The target is dephospho-CoA kinase from Planctomycetota.

Target sequence: MTTSRAPVVGLIGGIGSGKSALARWVAGQRNVRILDADSAGHRALQNEAVRQRLCERFGEEILDETGVVSRPQLAAIVFGITPEHRQHRETLEQIVHPVIREDIRAQLQQAAADPAVELILLDAALLLEAGWNELCDAVVFVDTPRTIRQQRVQSNRNWSEDELQRREANQRSVTEKRAAADAVVDNSRSIEVAGGQFLEWFERQFRAPDCGRNQAGLAPA

Starting minibinder: RRRRRRRDEEDEAEELEEELEELMPFMYYMYHLFFPEDDGGEGDREEFEEFEEVVERAEREVREALQ

Co-folded model of the target and the binder:
């Protein structure tokens, strides 16, 4: 029996946009489940099976003295331009991506099983790059001025301007992200203003009884 | 034969560009994977600095290869 589940809305934005804070504010207003995709990679590196497979392929030298994956040692194996580095990157992706994918799907299944949940938010910085938008019924771009985003990453991660610029250069641009979104939320002011914009959009898109989108635009499952 | 040779040269250049263009997003994907926003104990600062040195070296190598 296929039942209608809560809509899945992906949140995207530039680095430091505050999409996680927006997600939490919305969850304070509605019965919302937030899927945390941004931490799934970190959890994957703590996964015992992943550690065993990484050691099988890269050697136990990738572990620190406590038996945990040493991120600098793994980075040294995969970050580089030689053919060997490329092979190691492919190996790392083959080991890690399935675990990340299963983590996200498990979170989604758990959220979808709760009939009281009105909305599922997929919070993923690399949502478009990883193709997670395919899990979403809509994608919302959180539009935050770069000055504010820079201040946040400096405060939260002690990133320099150079580090922010390097990371931005290797993601889809803010312009591309905005163009890919179904809606834009202006997060240049308070979170309450941004959250109100989001909720107005959400109600219009998914809670209106006679919305032609739901009647005419629904894609077959 | 001329058409095949030209295509082979275009394929090789395209493959090199794709490889170099994929390296930087991969490095920053793994950067995010390794150091998500919530990870910030003091024990991690030395590890983060070592990781940063590796990333900076690789980024420089990519820029030099693309020039």
């Amino acid at each position: 029996m296929t039942t209608s589940r809560a809509p899945v809305v992906g949140l995207i934005g530039g680095i430091g946009s505050g999409k996680s804070a927006l997600a939490r504010w919305v969850a304070g207003q509605r019965n919302v489940r937030i899927l945390d995709a941004d931490s799934a990679g970190h959890r994957a590196l703590q996964n015992e099976a992943v550690r065993q497979r990484l050691c099988e392929r890269f050697g136990e030298e990738i572990l620190d003295e406590t038996g945990v994956v040493s991120r600098p040692q793994l980075a040294a194996i995969v970050f580089g331009i030689t053919p060997e580095h490329r092979q190691h990157r492919e190996t790392l992706e083959q080991i890690v991506h399935p675990v990340i994918r299963e983590d996200i799907r498990a979170q989604l299944q758990q959220a979808a099983a709760d009939p009281a949940v009105e909305l599922i938010l997929l919070d993923a910085a690399l949502l478009l790059e990883a193709g997670w938008n395919e899990l979403c019924d809509a994608v919302v771009f959180v539009d935050t001025p770069r000055t504010i985003r820079q201040q946040r990453v400096q405060s939260n991660r002690n990133w320099s301007e150079d580090e922010l610029q390097r990371r931005e250069a290797n993601q889809r641009s803010v312009t591309e992200k905005r163009a890919a979104a179904d809606a834009v939320v202006d997060n240049s002011r308070s979170i309450e203003v941004a959250g109100g914009q989001f909720l107005e959009w959400f109600e219009r898109q998914f809670r209106a009884p006679d919305c032609g989108r739901n009647q005419a635009g629904l894609a077959p499952a | 034969r001329r058409r095949r040779r030209r295509r082979d040269e275009e394929d090789e250049a395209e493959e090199l560009e794709e490889e170099l263009e994929e390296l930087m997003p991969f490095m920053y994907y793994m950067y995010h994977l390794f150091f998500p926003e919530d990870d910030g104990g003091e024990g991690d600062r030395e590890e983060f600095e070592e990781f940063e040195e590796v990333v900076e070296r690789a980024e420089r190598e990519v820029r030099e290869a693309l020039q």

All structures and binding effects here were computed rather than measured, and they may be mistaken.

The first design put asparagine in place of the binder's Phe34, in helix 1. The starting binder had no reliable pose, so this residue had no known contacts. By the model, the mutant was less likely to bind and was dropped. It had no reliable pose either, leaving the reason unclear.

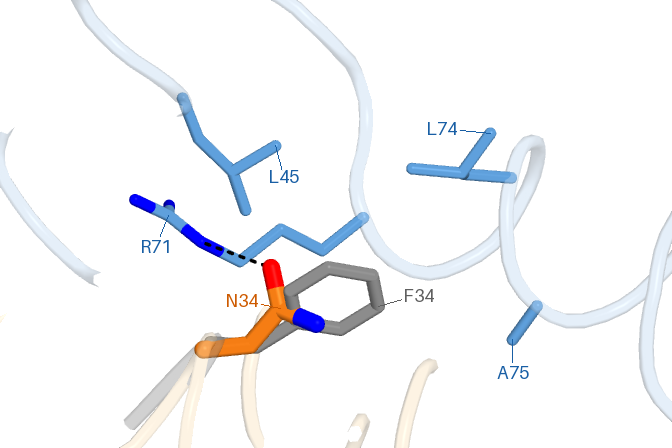
Asparagine in place of Phe34 near Leu45, Arg71 and Leu74, with the old side chain gray, the new one orange and the target's residues blue. Dashes in these pictures mark polar contacts in a single prediction; the text counts only contacts that most of the models share.

Next came glutamine in place of His32 in helix 1 and threonine in place of Ala58 in helix 2, neither with known contacts. The pair was expected to enhance affinity, and this design became the parent, the base for further mutations. A defined pose emerged, with Gln32 against the target's Leu126 and Thr58 against its Phe79. Either contact may have helped seat the binder.

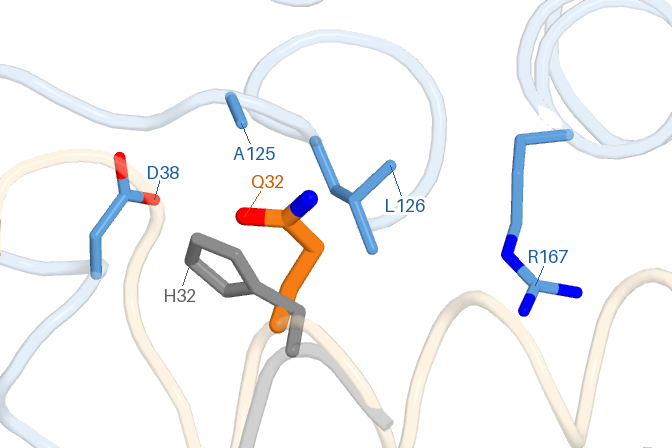
Glutamine in place of His32, near the target's Asp38, Ala125 and Leu126.

Leu23, in helix 1, rested on the target's Arg89. Glutamate in its place reduced predicted affinity and was not kept. The pose became uncertain. Although glutamate can pair with arginine, this spot probably favored a nonpolar side chain lying along the arginine's carbon stem.

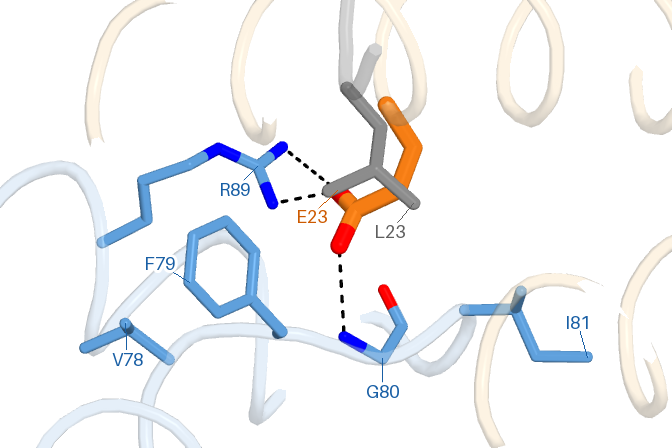
Glutamate in place of Leu23, near the target's Phe79, Ile81 and Arg89.

Another design tried tryptophan in place of Tyr28, a helix 1 residue that touched the target's Ile15, Leu126, Arg167 and Gln171 and hydrogen-bonded to that glutamine. Expected affinity hardly moved, so tyrosine stayed. Tryptophan lay against Arg167 and Asn170 without the hydrogen bond, while the binder's Phe51 and Glu61 found new contacts. Gains and losses may have cancelled.

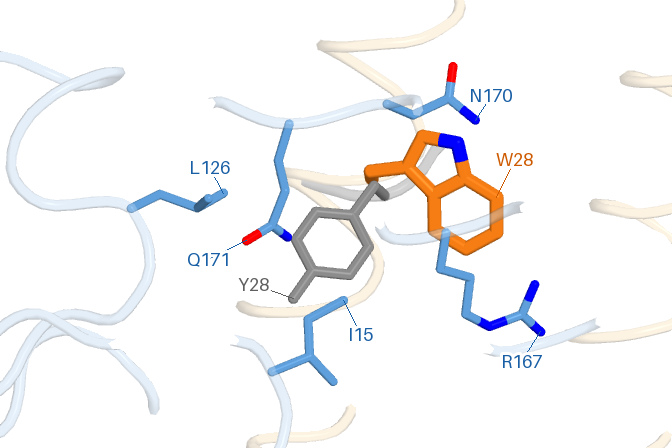
Tryptophan in place of Tyr28, near the target's Ile15, Arg167, Asn170 and Gln171.

In helix 2, Val55 touched the target's Phe79. With tryptophan in its place, the binder was more likely to bind, by the model, and became the parent. Trp55 met the same phenylalanine, perhaps covering it better with its broad ring. The gain came even though the binder's Tyr28 and Phe35 lost some contacts.

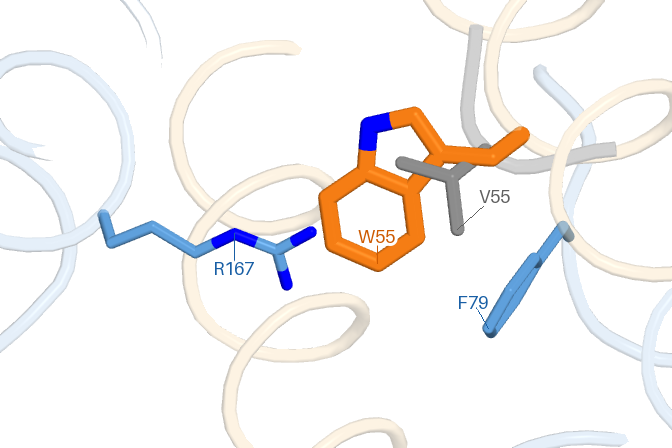
Tryptophan in place of Val55, with the target's Phe79 and Arg167.

Tryptophan was also tried in place of Phe35, which sat in the loop between the helices and leaned on the target's Arg71. The model rated this design less likely to bind, and it was set aside. Trp35 still met Arg71, and the binder's Glu19 gained a salt bridge to the target's Arg89, so the contacts did not explain the decline.

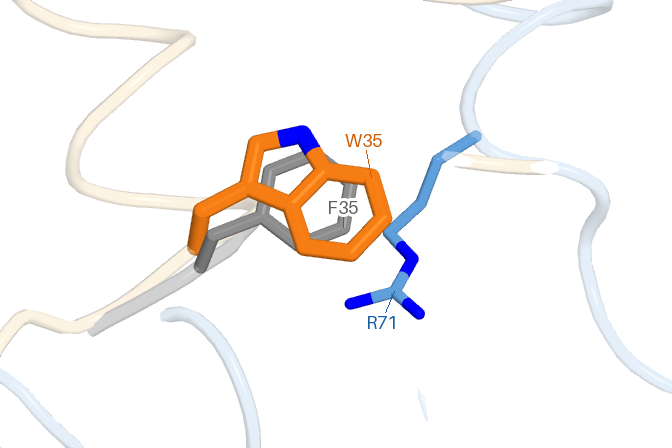
Tryptophan in place of Phe35, beside the target's Arg71.

One design combined asparagine in place of Phe26 with aspartate in place of Glu52. Phe26, in helix 1, nestled among the target's Val78, Phe79, Arg89 and Glu93, whereas Glu52, in helix 2, had no lasting partner. Predicted affinity fell sharply, and both mutations were discarded. No dependable pose remained. Losing the well-packed ring was the likelier cause, though it was not tested alone.

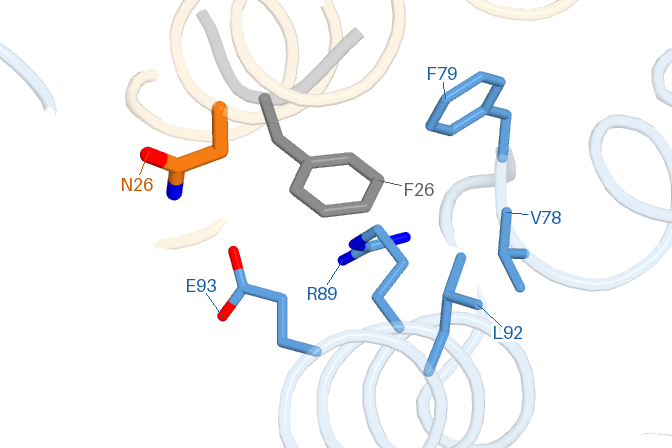
Asparagine in place of Phe26, near the target's Val78, Phe79, Arg89 and Glu93.

Isoleucine in place of Tyr31 came together with leucine in place of Glu47. Tyr31, in helix 1, touched the target's Arg167. Glu47, in helix 2, lay against the target's Arg71 and Pro72, holding the arginine by a salt bridge and a hydrogen bond to its backbone. This design was far less likely to bind, by the model, and was dropped. Its placement was unresolved. Leucine can make neither polar bond, though isoleucine, a poorer fit for helices, may also have hurt.

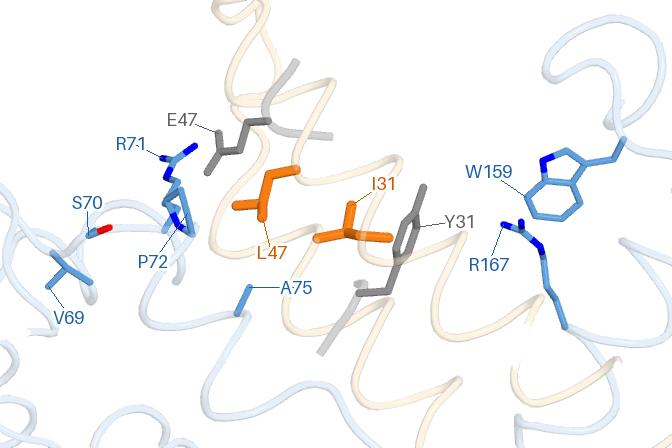
Leucine in place of Glu47 and isoleucine in place of Tyr31, with the target's Arg71, Pro72, Trp159 and Arg167.

Two neighbors in helix 1 changed next, with tyrosine in place of Leu33 and histidine in place of Phe34. Leu33 touched the target's Gly41. Phe34 lay against its Leu45, Arg71 and Leu74, with a backbone hydrogen bond to Arg71. The mutations were expected to reduce affinity greatly and were not adopted. The model could no longer place the binder with confidence. Histidine may have been too polar for the leucines, or tyrosine too bulky beside the glycine.

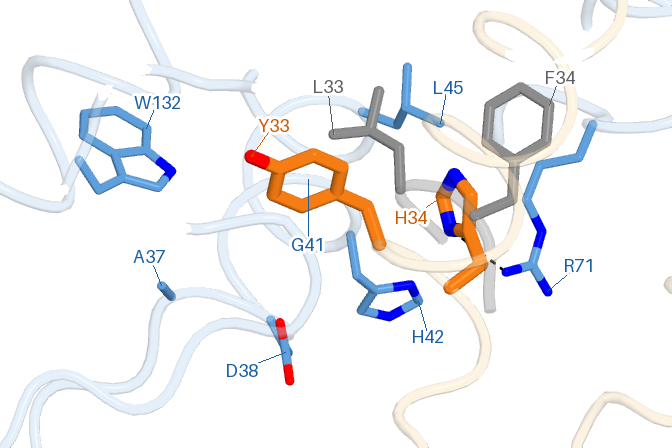
Tyrosine in place of Leu33 and histidine in place of Phe34, near the target's Gly41, Leu45 and Arg71.

Arginine in place of Phe34 was then paired with threonine in place of Pro25, a helix 1 residue that only grazed the target's Asn170. Phe34 again started from its seat among the target's Leu45, Arg71 and Leu74. Modelled affinity dropped steeply, and the parent stood. There was no trustworthy pose. A positive charge between leucines and another arginine was a plausible cause, although removing the proline could also have reshaped the helix.

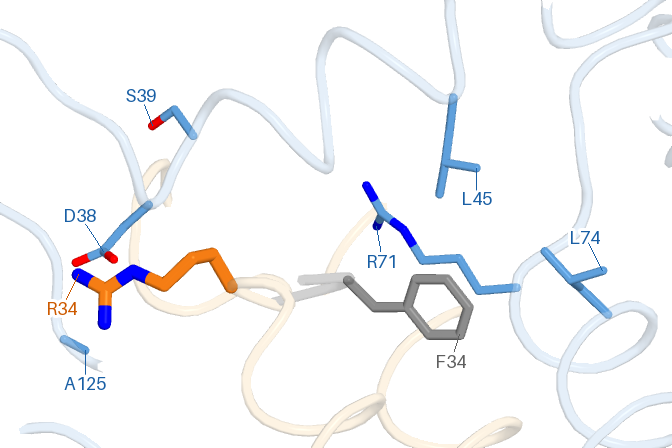
Arginine in place of Phe34, laid onto the parent's pose near the target's Leu45, Arg71 and Leu74.

Tyr29, in helix 1, hydrogen-bonded to the target's His97 and touched its Leu126. Arginine in its place was expected to enhance affinity and was carried forward. Arg29 kept the Leu126 contact and formed a salt bridge with the target's Glu93, while the binder's Glu22 gained one with the target's Arg89. Arginine probably suited the site by offering both a nonpolar stem and a charged tip.

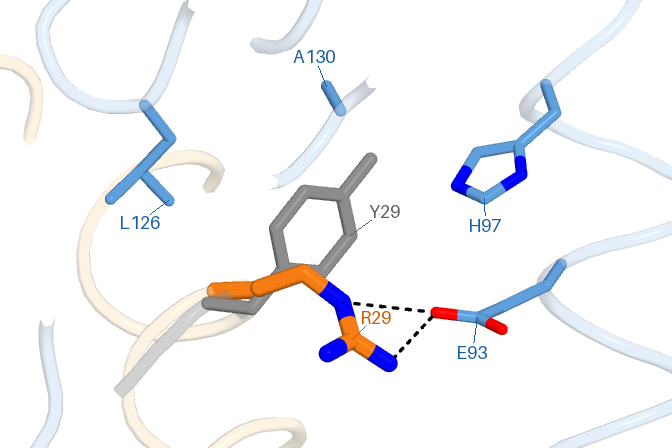
Arginine in place of Tyr29, near the target's Glu93, His97 and Leu126.

The following design had isoleucine in place of Leu33 and methionine in place of Phe51. Leu33 now touched the target's Gly41 and Leu45, and Phe51, in helix 2, covered its Pro72, Ala75 and Phe79. The model found this binder much less likely to bind, so neither mutation stayed. Ile33 additionally reached the target's Val96 and Ile100, Met51 traded Pro72 for Arg71, and the binder's Arg29 left Leu126. The extra contacts may not have made up for losing a rigid aromatic ring.

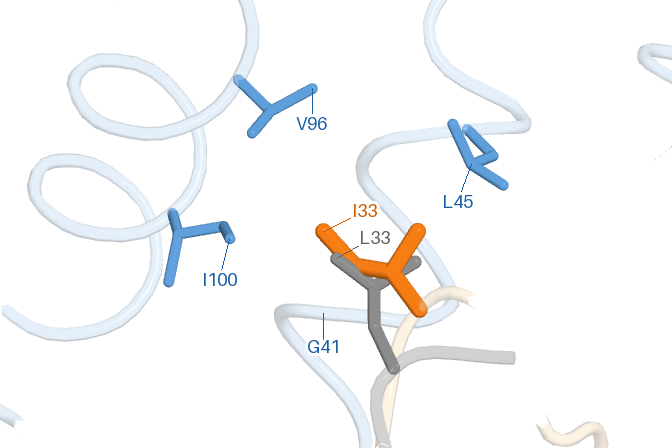
Isoleucine in place of Leu33, near the target's Gly41, Leu45, Val96 and Ile100.

Glutamate in place of Leu33 was tested alone, at that same spot against the target's Gly41 and Leu45. Predicted affinity was essentially unchanged, and leucine was retained. Glu33 lost the packing but made a backbone-to-backbone hydrogen bond with the target's His42, as nearby contacts shifted. The leucine side chain apparently contributed little.

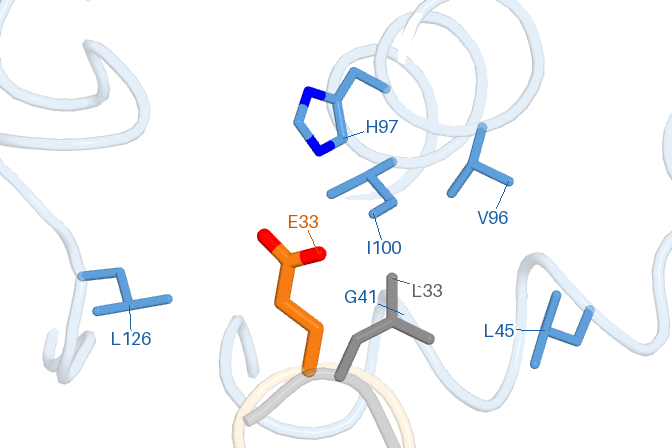
Glutamate in place of Leu33, near the target's Gly41, Leu45 and His97.

Phenylalanine in place of Leu23 was combined with tyrosine in place of Leu33. The first leucine touched the target's Arg89, the second its Gly41 and Leu45. A large loss of affinity was predicted, and the design was abandoned. Phe23 added the target's Phe79 and Gly80, and Tyr33 met its Gly41, His42 and Ile100. However, the binder's Glu22 lost its salt bridge, and its Glu52 came close to the target's like-charged Glu163. The larger rings may have pushed the binder out of position.

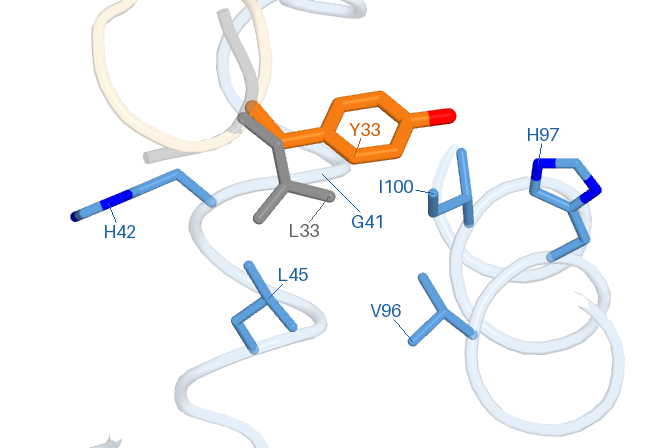
Tyrosine in place of Leu33, near the target's Gly41, His42 and Ile100.

Leucine in place of Tyr31 was tried with tryptophan in place of Phe34. The tyrosine rested on the target's Arg167, and the phenylalanine on its Leu45, Arg71 and Leu74. By the model, this binder was more likely to bind, and it became the parent. Leu31 met the target's Trp159, while Trp34 kept the old contacts and added Ala75 and Leu92. Fuller filling of that largely nonpolar pocket may have helped, but the two mutations could not be credited separately.

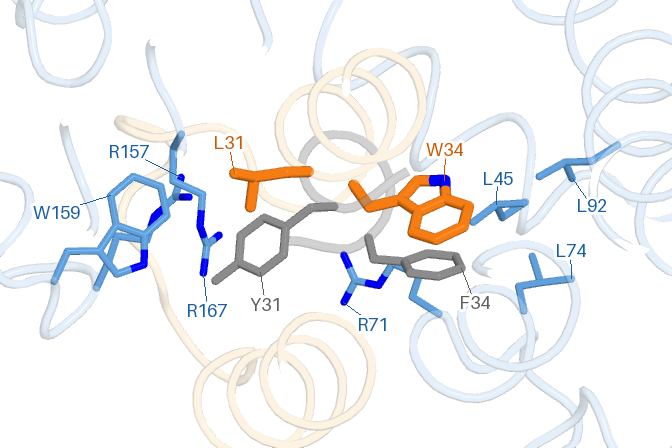
Tryptophan in place of Phe34 and leucine in place of Tyr31, with the target's Leu45, Arg71, Leu92 and Trp159.

In this parent, Leu33 only brushed the target's Asp38, Gly41, His42 and Leu126. Glutamate in its place left the binder about as likely to bind, by the model, and was not kept. Glu33 again bonded backbone to backbone with His42, suggesting that the position did not need a nonpolar side chain.

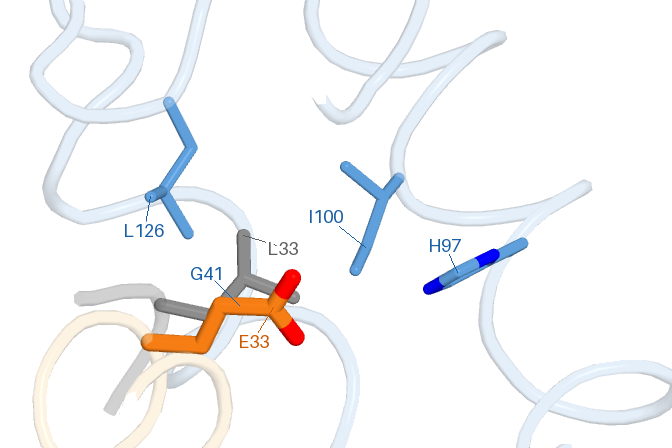
Glutamate in place of Leu33, near the target's Gly41, His97 and Leu126.

The best design overall carried Arg29, Leu31, Gln32, Trp34, Trp55 and Thr58. It had a confidently modelled interface and was predicted to be far more likely to bind than the start.

Final sequence: RRRRRRRDEEDEAEELEEELEELMPFMYRMLQLWFPEDDGGEGDREEFEEFEEVWERTEREVREALQ

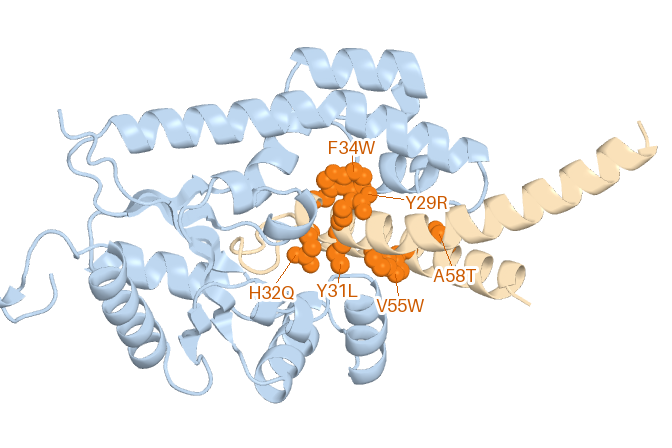
The final complex, with the target pale blue, the binder pale orange and side chains that differ from the start as orange spheres.

The predictions favor a binder that covers two largely nonpolar patches on this target. Around the target's Phe79, they favor leucine at binder position 23 and aromatic rings at 26 and 51, supported by Thr58. In the pocket by the target's Leu45, Leu74 and Leu92, they favor a large aromatic at 34, since every design with asparagine, histidine or arginine there fared worse. Tryptophan is preferred at 55, where it ended up against the target's Arg167, and Leu31 and Gln32 supply packing on the target's Trp159 and Leu126.

Around these patches, the predictions favor complementary charges: arginine at 29 for the target's Glu93, glutamate at 47 for its Arg71, and glutamates at 19 and 22 for its Arg86 and Arg89. Position 28 accepts tyrosine or tryptophan, and 33 accepts leucine or glutamate. The model argues against glutamate at 23 and tryptophan at 35. Less certainly, because they were tested only in pairs, it also disfavors asparagine at 26, leucine at 47, methionine at 51, isoleucine at 31 or 33, and added rings at 23 or 33.